Client: The target is an SDR family NAD(P)-dependent oxidoreductase from Tolumonas: MKLAIISGGSKGLGHAIAEKLIVDGYQVVEFSRSAPHAYSIKLDFSAPDLMLPALSANLETLAAKQWDEIVVVSNAASLSPIGPTSKKNSMAVLANININFTSAILFMSEVIKHFQSHPCRKVVASISSGAALKAYSGWSLYCSAKAGLESYVRTVAVEQETETSPFVILNVDPGVMDTDMQSLIRSSHKDDFPAVDYFIHRKESGELRTPDQVAIGVVKILHSDAKSGTRIAVFS

My starting design is this 84-residue minibinder: GNMPRIFTKKEKELLDEIYDLLYEQFEDPEDKKHLKQVFKDLKNKEVSTDFAVLVIMLLMSMVPVPDELQKAFVRFMREAYKND

Modelled complex:
Amino acid sequence: MKLAIISGGSKGLGHAIAEKLIVDGYQVVEFSRSAPHAYSIKLDFSAPDLMLPALSANLETLAAKQWDEIVVVSNAASLSPIGPTSKKNSMAVLANININFTSAILFMSEVIKHFQSHPCRKVVASISSGAALKAYSGWSLYCSAKAGLESYVRTVAVEQETETSPFVILNVDPGVMDTDMQSLIRSSHKDDFPAVDYFIHRKESGELRTPDQVAIGVVKILHSDAKSGTRIAVFS
Amino acid sequence: GNMPRIFTKKEKELLDEIYDLLYEQFEDPEDKKHLKQVFKDLKNKEVSTDFAVLVIMLLMSMVPVPDELQKAFVRFMREAYKND
């Protein structure tokens, strides 16, 4: 049996990855707030204190089984709130930091803790972004979280070098900053905006970066012999 | 930011400035046609500030962004989020 553990697998890239891993014969578990799928478990990444005990209990149950391979995708993230820092609501800032940084680290840390002793092949992909490397006006929270998570991944990779049964842990840049932005655009409006949809489609067509195409690339990286701690772009 | 509304006169003037600067960066006549419609919709429909900002970010990701365009976008964000 092969296990796949995904955060943020309800829609978009995370859902596309989950579906591909199911076809590849993995037992998939995804954690998300909406938890819409048969393989979903409801967790609220904005509330780490409540999330952590529920996460740990689910991981303990999964870790009691033997697995031939374990793949992990940390994908849950939020762009909101966007805009200038001086105009952001402070409680919304806190919630973003909880989702994008605190809970992302807790998710990966708890998986490593519960599965460290499993002797199988183990891989964590932390879904990153070009936002880890560049400053985008209005995205101070997203940029800072992605940069911080890239540092976490590099550091954990060094730690794993001395483990008897190490994880490989990777920063995966899906080239989906525009895809996440496009998804948020579509979810944020009440009216049909076909002229906006024209530009979304033109961008997708020119870059060949649909969620399904990106997910193919992420799964290929999960199956690869990539060196732990590296940053890998899906489209390079 | 998420409550749809009609933008104020000042915000619409800033949107016009952004439109003019983006128009100069796009070359394809079909892109220019749709760009005009995007900004007509942003000015005439109920639109959340977050949506307008994300749409402008999408458009700016497709073309060169001179300093003047970046500054106009920052001014629009500051004004629009003040009125939310």

Where does it sit?

Consultant: Binder helix 2 lies along the target's A195, Y198, F199 and R202. Helix 3 crosses a largely hydrophobic surface around target I82, W139 and I185, and helix 4 meets target loops at P84 and S137. All structures and outcomes here are computed, with no affinity measured.

Client: Binder K45, in a loop, rests against target F193. Does K45Y sacrifice binding strength?

Consultant: No, predicted strength is preserved. Tyrosine also rests on F193, apparently offering little beyond lysine's hydrocarbon stem. The starting design remains the baseline.

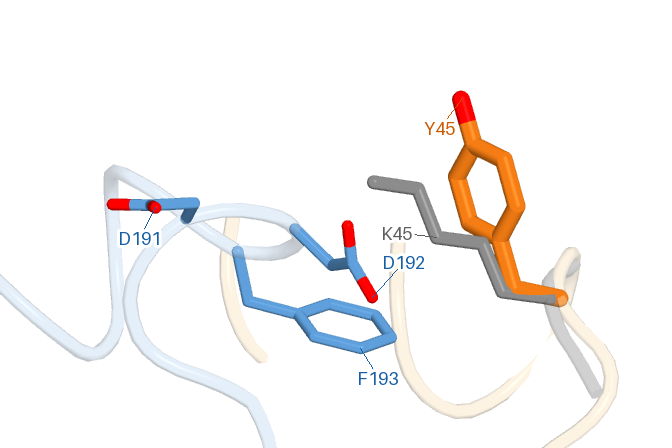
K45Y beside target D192 and F193, with the old side chain gray, the new one orange and target residues blue. In every panel, a dashed line is a polar contact in that particular model; the text follows the consensus of the predictions, so the two can differ.

Client: Binder M57 in helix 3 touches target W139 and M181, while S48 and R78 have no regular partner. Does S48H/M57Q/R78K gain affinity?

Consultant: Yes, predicted affinity improves, making this the baseline. Q57 stays against target W139 and hydrogen-bonds to it and to the S137 backbone. H48 grazes target S188 and H189, and K78 grazes P84. The amide plausibly satisfies polar groups that methionine cannot, though no substitution is isolated.

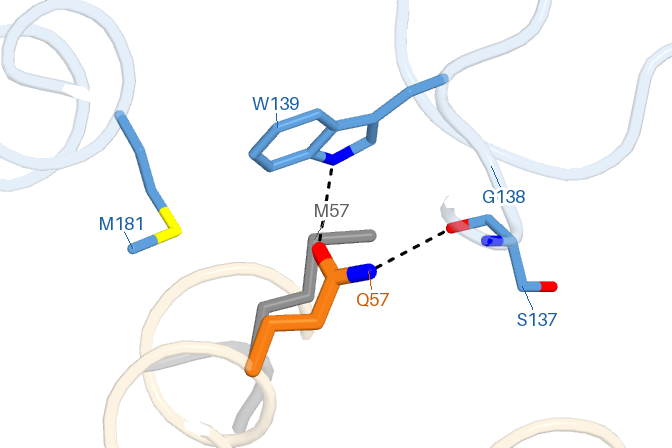
M57Q near target S137, G138, W139 and M181.

Client: In helix 3, F51 meets target I185, H189 and F193, V53 meets I82, and L54 meets I82, M181, L184 and I185. How does F51I/V53F/L54V affect recognition?

Consultant: Predicted recognition suffers greatly. I51 keeps target F193 but trades I185 and H189 for L184 and S188. F53 additionally reaches target S137 and G138, and V54 adds W139. With contacts still plentiful, the cause may be poorer shape fit, though I cannot single out a position. The baseline stays.

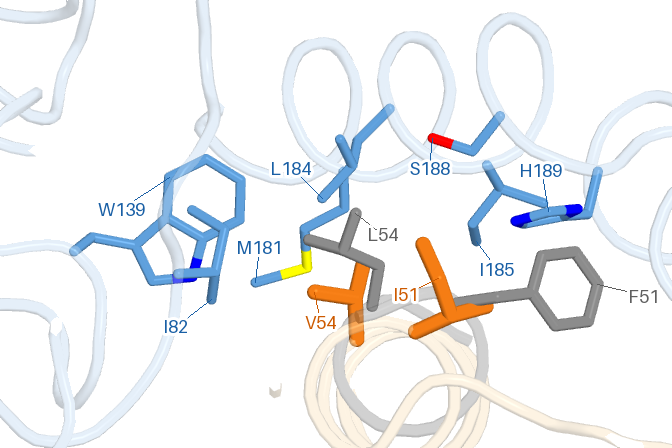
L54V and F51I among target I82, W139, L184, I185 and H189.

Client: Q37 in helix 2 touches target A195. If Q37R were made, would binding suffer?

Consultant: No, it is predicted to hold steady. Arginine touches the same alanine and finds no salt bridge, so its charge seems to add little. The baseline is unchanged.

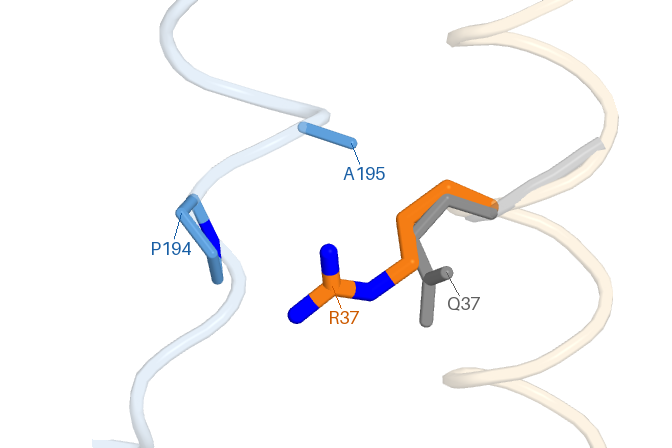
Q37R beside target P194 and A195.

Client: Binder D31 hydrogen-bonds to target Y198 and forms a salt bridge with R202. L35 brushes target F199, and Y81 in helix 4 covers I82, G83, P84 and K87. Does D31N/L35M/Y81L sacrifice strength?

Consultant: Yes, predicted strength falls sharply, and the binder's placement becomes too uncertain to describe new contacts. Asparagine lacks the charge for a salt bridge and leucine lacks tyrosine's broad ring, so either could matter, as could M35. None is kept.

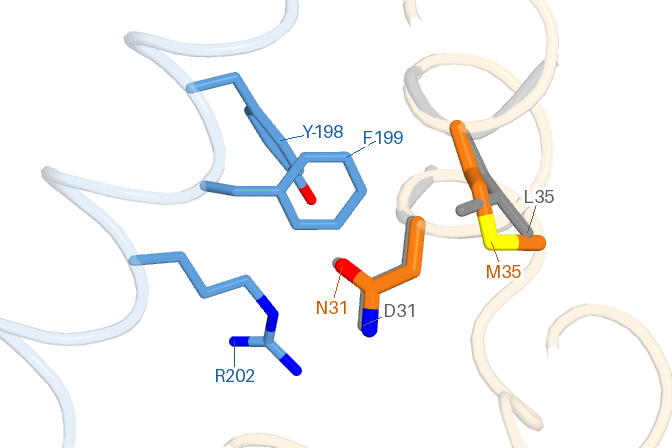
D31N and L35M, overlaid on the earlier design's pose, near target Y198, F199 and R202.

Client: Take Y81 alone, lying over that target loop from I82 to K87. Is Y81Q a gain-of-affinity substitution?

Consultant: No, it greatly reduces predicted affinity, again leaving no reliable placement. This substitution is therefore enough to unsettle the model. A flat ring probably suits the target's glycine and proline surface better than a flexible amide does. Y81 stays.

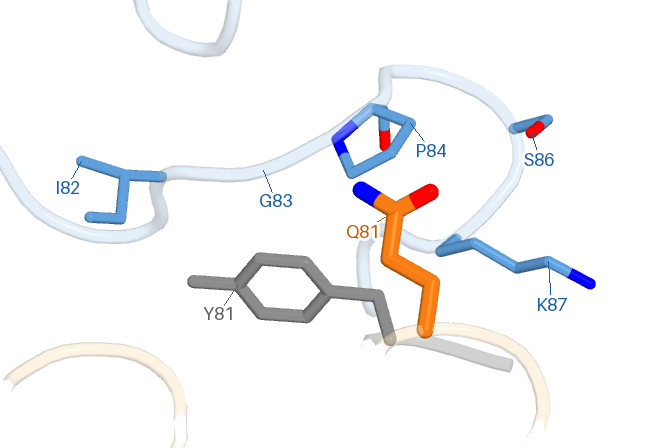
Y81Q, overlaid on the earlier design's pose, near target I82, G83, P84 and K87.

Client: Binder L58 nestles among target M177, M181, I185, F199, I200 and K203. S61 has a backbone hydrogen bond with K203, and loop residue E46 skims H189 and F193. Could you help me understand what E46L/L58Q/S61P does to recognition?

Consultant: Recognition is predicted to be far poorer. Q58 retains only target M181, P61 has no consistent contact, and L46 skims the same residues as before. A polar group probably suits that hydrophobic pocket badly, and proline may distort helix 3, but the effects are entangled. The baseline stands.

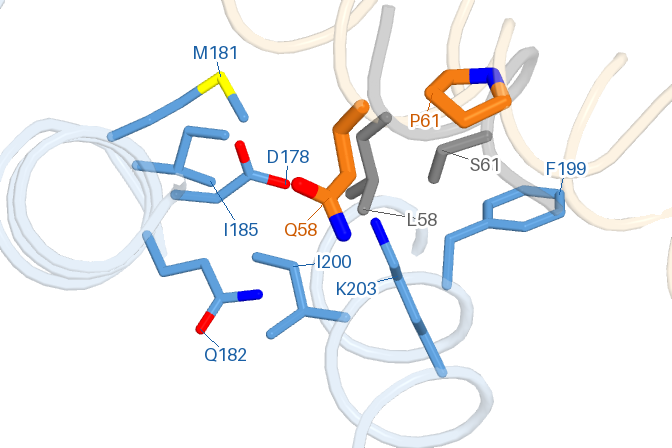
L58Q and S61P near target M181, I185, F199, I200 and K203.

Client: D41 in helix 2 lies against target F193. Would binding suffer with D41G?

Consultant: No, binding is actually predicted to improve, and this becomes the baseline. Glycine only grazes F193, while binder L54 gains target L79 and loses M181. Removing a carboxylate from beside a hydrophobic ring, close to target D192, may relieve an unfavorable encounter.

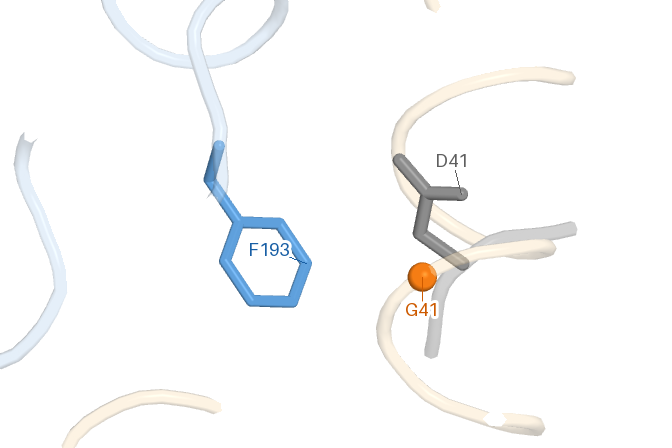
D41G beside target F193.

Client: D50, early in helix 3, touches target I82. Does D50A cost binding strength?

Consultant: Yes, a great deal of predicted strength is lost. Alanine still touches I82, though binder L54 loses target L79, M77 loses P84 and Y81 loses I82. Aspartate may help position the helix, but the local contacts do not explain so large a drop. D50 stays.

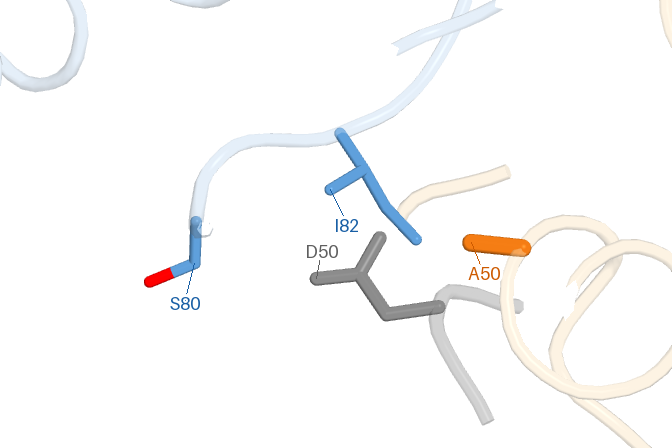
D50A beside target S80 and I82.

Client: M77 in helix 4 spans target G83, P84 and S137. Does M77S raise affinity?

Consultant: No, modelled affinity is much lower. Serine just reaches P84, and binder Y81 loses target I82. Methionine's long, nonpolar side chain likely fills space between the two target loops that serine leaves empty. M77 is retained.

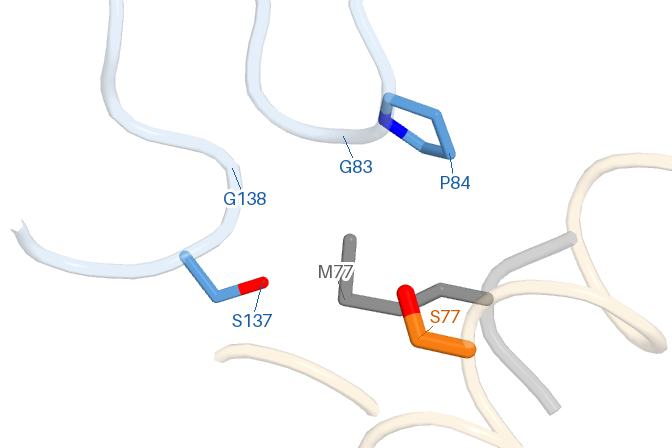
M77S near target G83, P84, S137 and G138.

Client: Binder F51 contacts target I185, S188, H189 and F193, V74 in helix 4 brushes S137, and M3 has no regular partner. What does M3K/F51Y/V74N do to recognition?

Consultant: Predicted recognition improves, and all three enter the baseline. Y51 keeps phenylalanine's partners, N74 hydrogen-bonds to target S137, and binder H48 gains a hydrogen bond to target H189. K3 makes no lasting contact. Adding polar bonds while preserving the ring's fit is a likely explanation, but the credit belongs to the set.

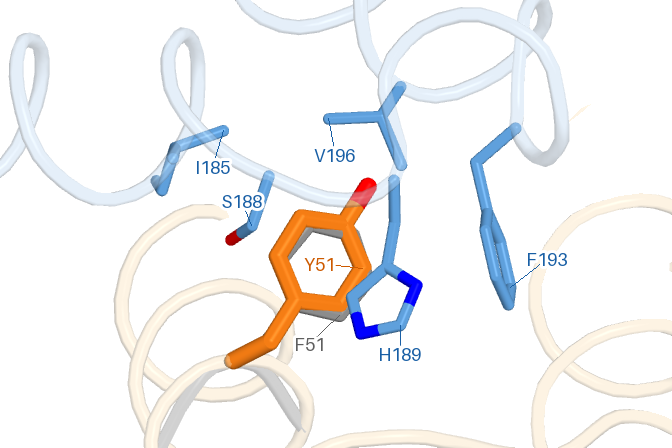
F51Y among target I185, S188, H189 and F193.

Client: Binder L54 now touches target L79, I82, W139, L184 and I185. If L54N were made, would binding suffer?

Consultant: Yes, binding is predicted to suffer badly. Asparagine contacts only target M181 and I185, and binder Q57 loses its hold on W139, hydrogen bond included. This hydrophobic cluster appears to need leucine's bulk and nonpolar surface, which would also fit the earlier loss in the design containing L54V. L54 stays.

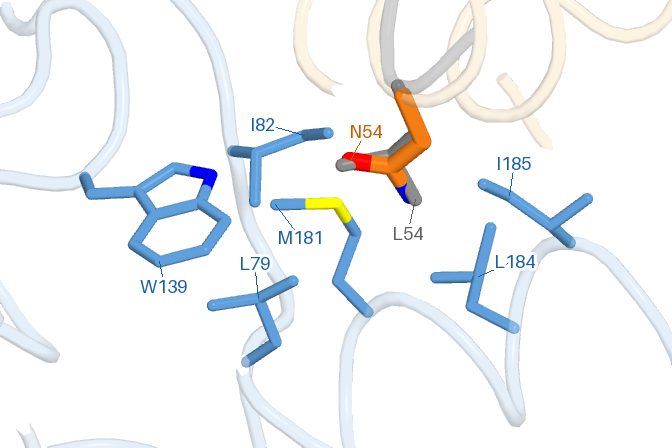
L54N among target L79, I82, W139, M181, L184 and I185.

Client: Binder L58 meets target M177, F199, I200 and K203, S61 hydrogen-bonds to K203, and F73 in helix 4 touches S137. Does L58E/S61T/F73M sacrifice strength?

Consultant: Yes, heavily, according to the prediction. E58 forms a salt bridge with target K203 and touches I185, but gives up M177, F199 and I200. T61 keeps the hydrogen bond, and M73 loses contact. The salt bridge may not repay the lost hydrophobic burial, although both polar replacements of L58 come with other substitutions. The baseline holds.

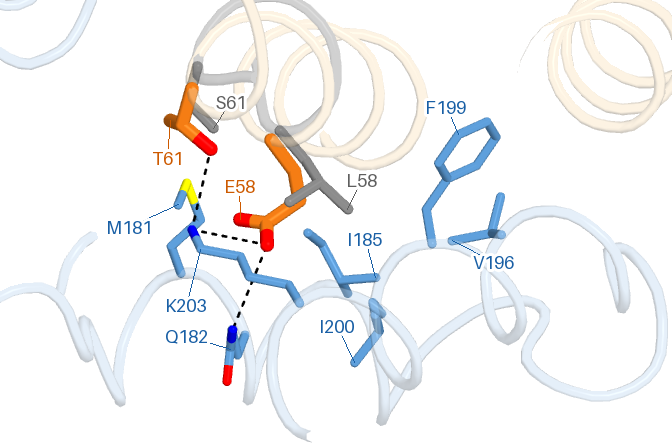
L58E and S61T near target I185, F199, I200 and K203.

Client: L42 in helix 2 leans on target F193. Is L42V a gain for affinity?

Consultant: No, it reduces predicted affinity. Valine hardly reaches the ring, and binder H48 loses its hydrogen bond to target H189. Leucine's extra length probably gives a snugger fit, so it stays.

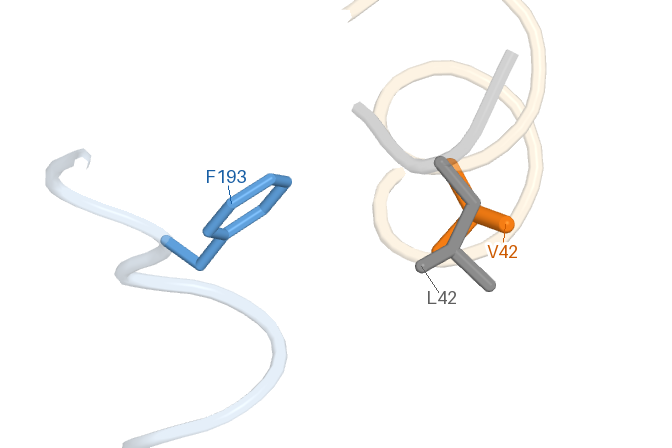
L42V beside target F193.

Client: In helix 2, E30 touches target Y198, and H34 lies against A195, Y198 and F199. D50 still meets target I82. How would E30D/H34N/D50V affect recognition?

Consultant: It suffers severely in the prediction. All three keep their partners, so their own contacts explain little. Elsewhere, binder L54 loses target L79, as with D50A. Replacing D50 could account for the drop, but the smaller side chains at 30 and 34 may contribute. None carries forward.

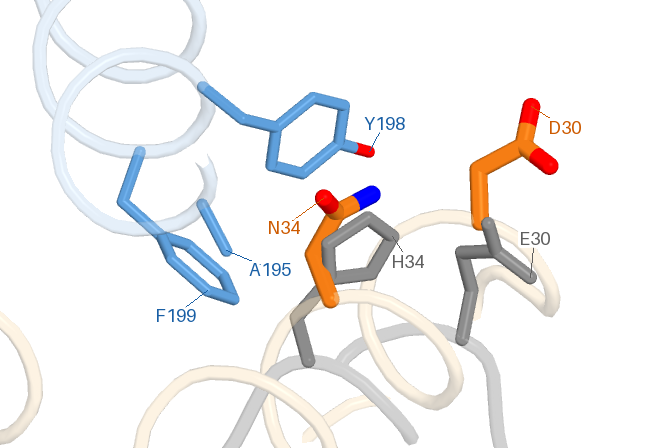
H34N and E30D along target A195, Y198 and F199.

Client: Binder E46 skims target H189, L59 in helix 3 touches F199, and Y81 covers I82, G83, P84 and K87. Would binding suffer with E46Y/L59Y/Y81A?

Consultant: Yes, predicted binding is far weaker, and the model settles on no trustworthy arrangement. That echoes the other designs lacking Y81, so removing its ring may suffice, leaving the new tyrosines impossible to judge. The baseline remains.

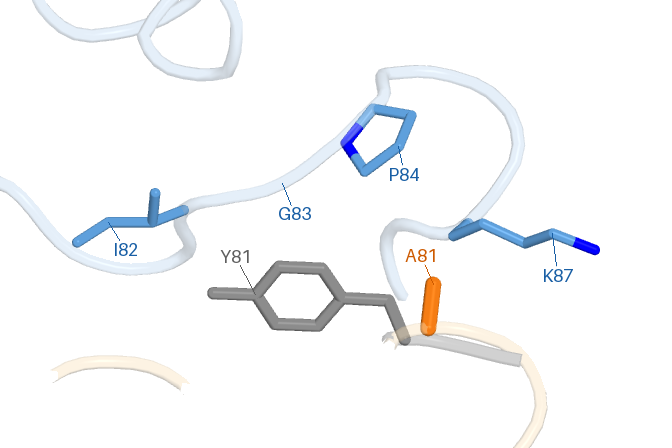
Y81A, overlaid on the earlier design's pose, near target I82, G83, P84 and K87.

Client: Q70 in helix 4 lightly touches target S137. Does Q70S sacrifice binding strength?

Consultant: No, computed strength is about the same. Serine loses that touch, suggesting it contributes little. The baseline keeps Q70.

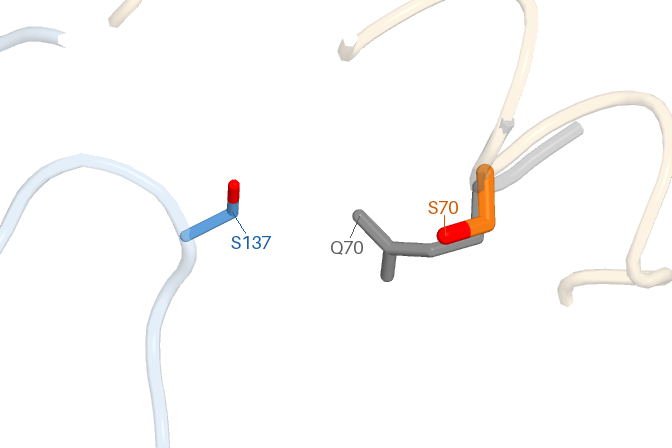
Q70S near target S137.

Client: Which design is best overall?

Consultant: The one carrying M3K/D41G/S48H/F51Y/M57Q/V74N/R78K. It is predicted to bind far better than the start, with a confidently modelled interface: GNKPRIFTKKEKELLDEIYDLLYEQFEDPEDKKHLKQVFKGLKNKEVHTDYAVLVIQLLMSMVPVPDELQKAFNRFMKEAYKND

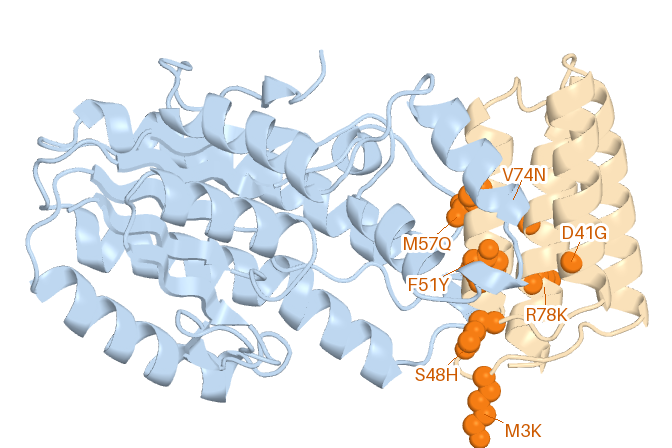
The final complex, with the target pale blue, the binder pale orange and side chains that differ from the start as orange spheres.

Client: So what does this target want from a binder?

Consultant: The predictions favor well-fitted hydrophobic side chains bordered by polar bonds. The clearest cases are binder L54 in the target's I82, W139 and I185 cluster, L42 against F193, and M77 and aromatic Y81 over the P84 loop. They also favor aspartate at binder position 50, for unclear reasons, and glycine over aspartate at 41.

Grouped substitutions give less certain support to binder L58 against target F199 and I200, a ring at 51, and D31 paired with target R202. The same goes for hydrogen bonds from binder Q57 and N74 around target S137, and from H48 to target H189. Binder positions 37, 45 and 70 tolerate the replacements tried.

The predictions argue against shortening the hydrophobic anchors or making them polar, replacing D50 with a small nonpolar residue, and giving up Y81.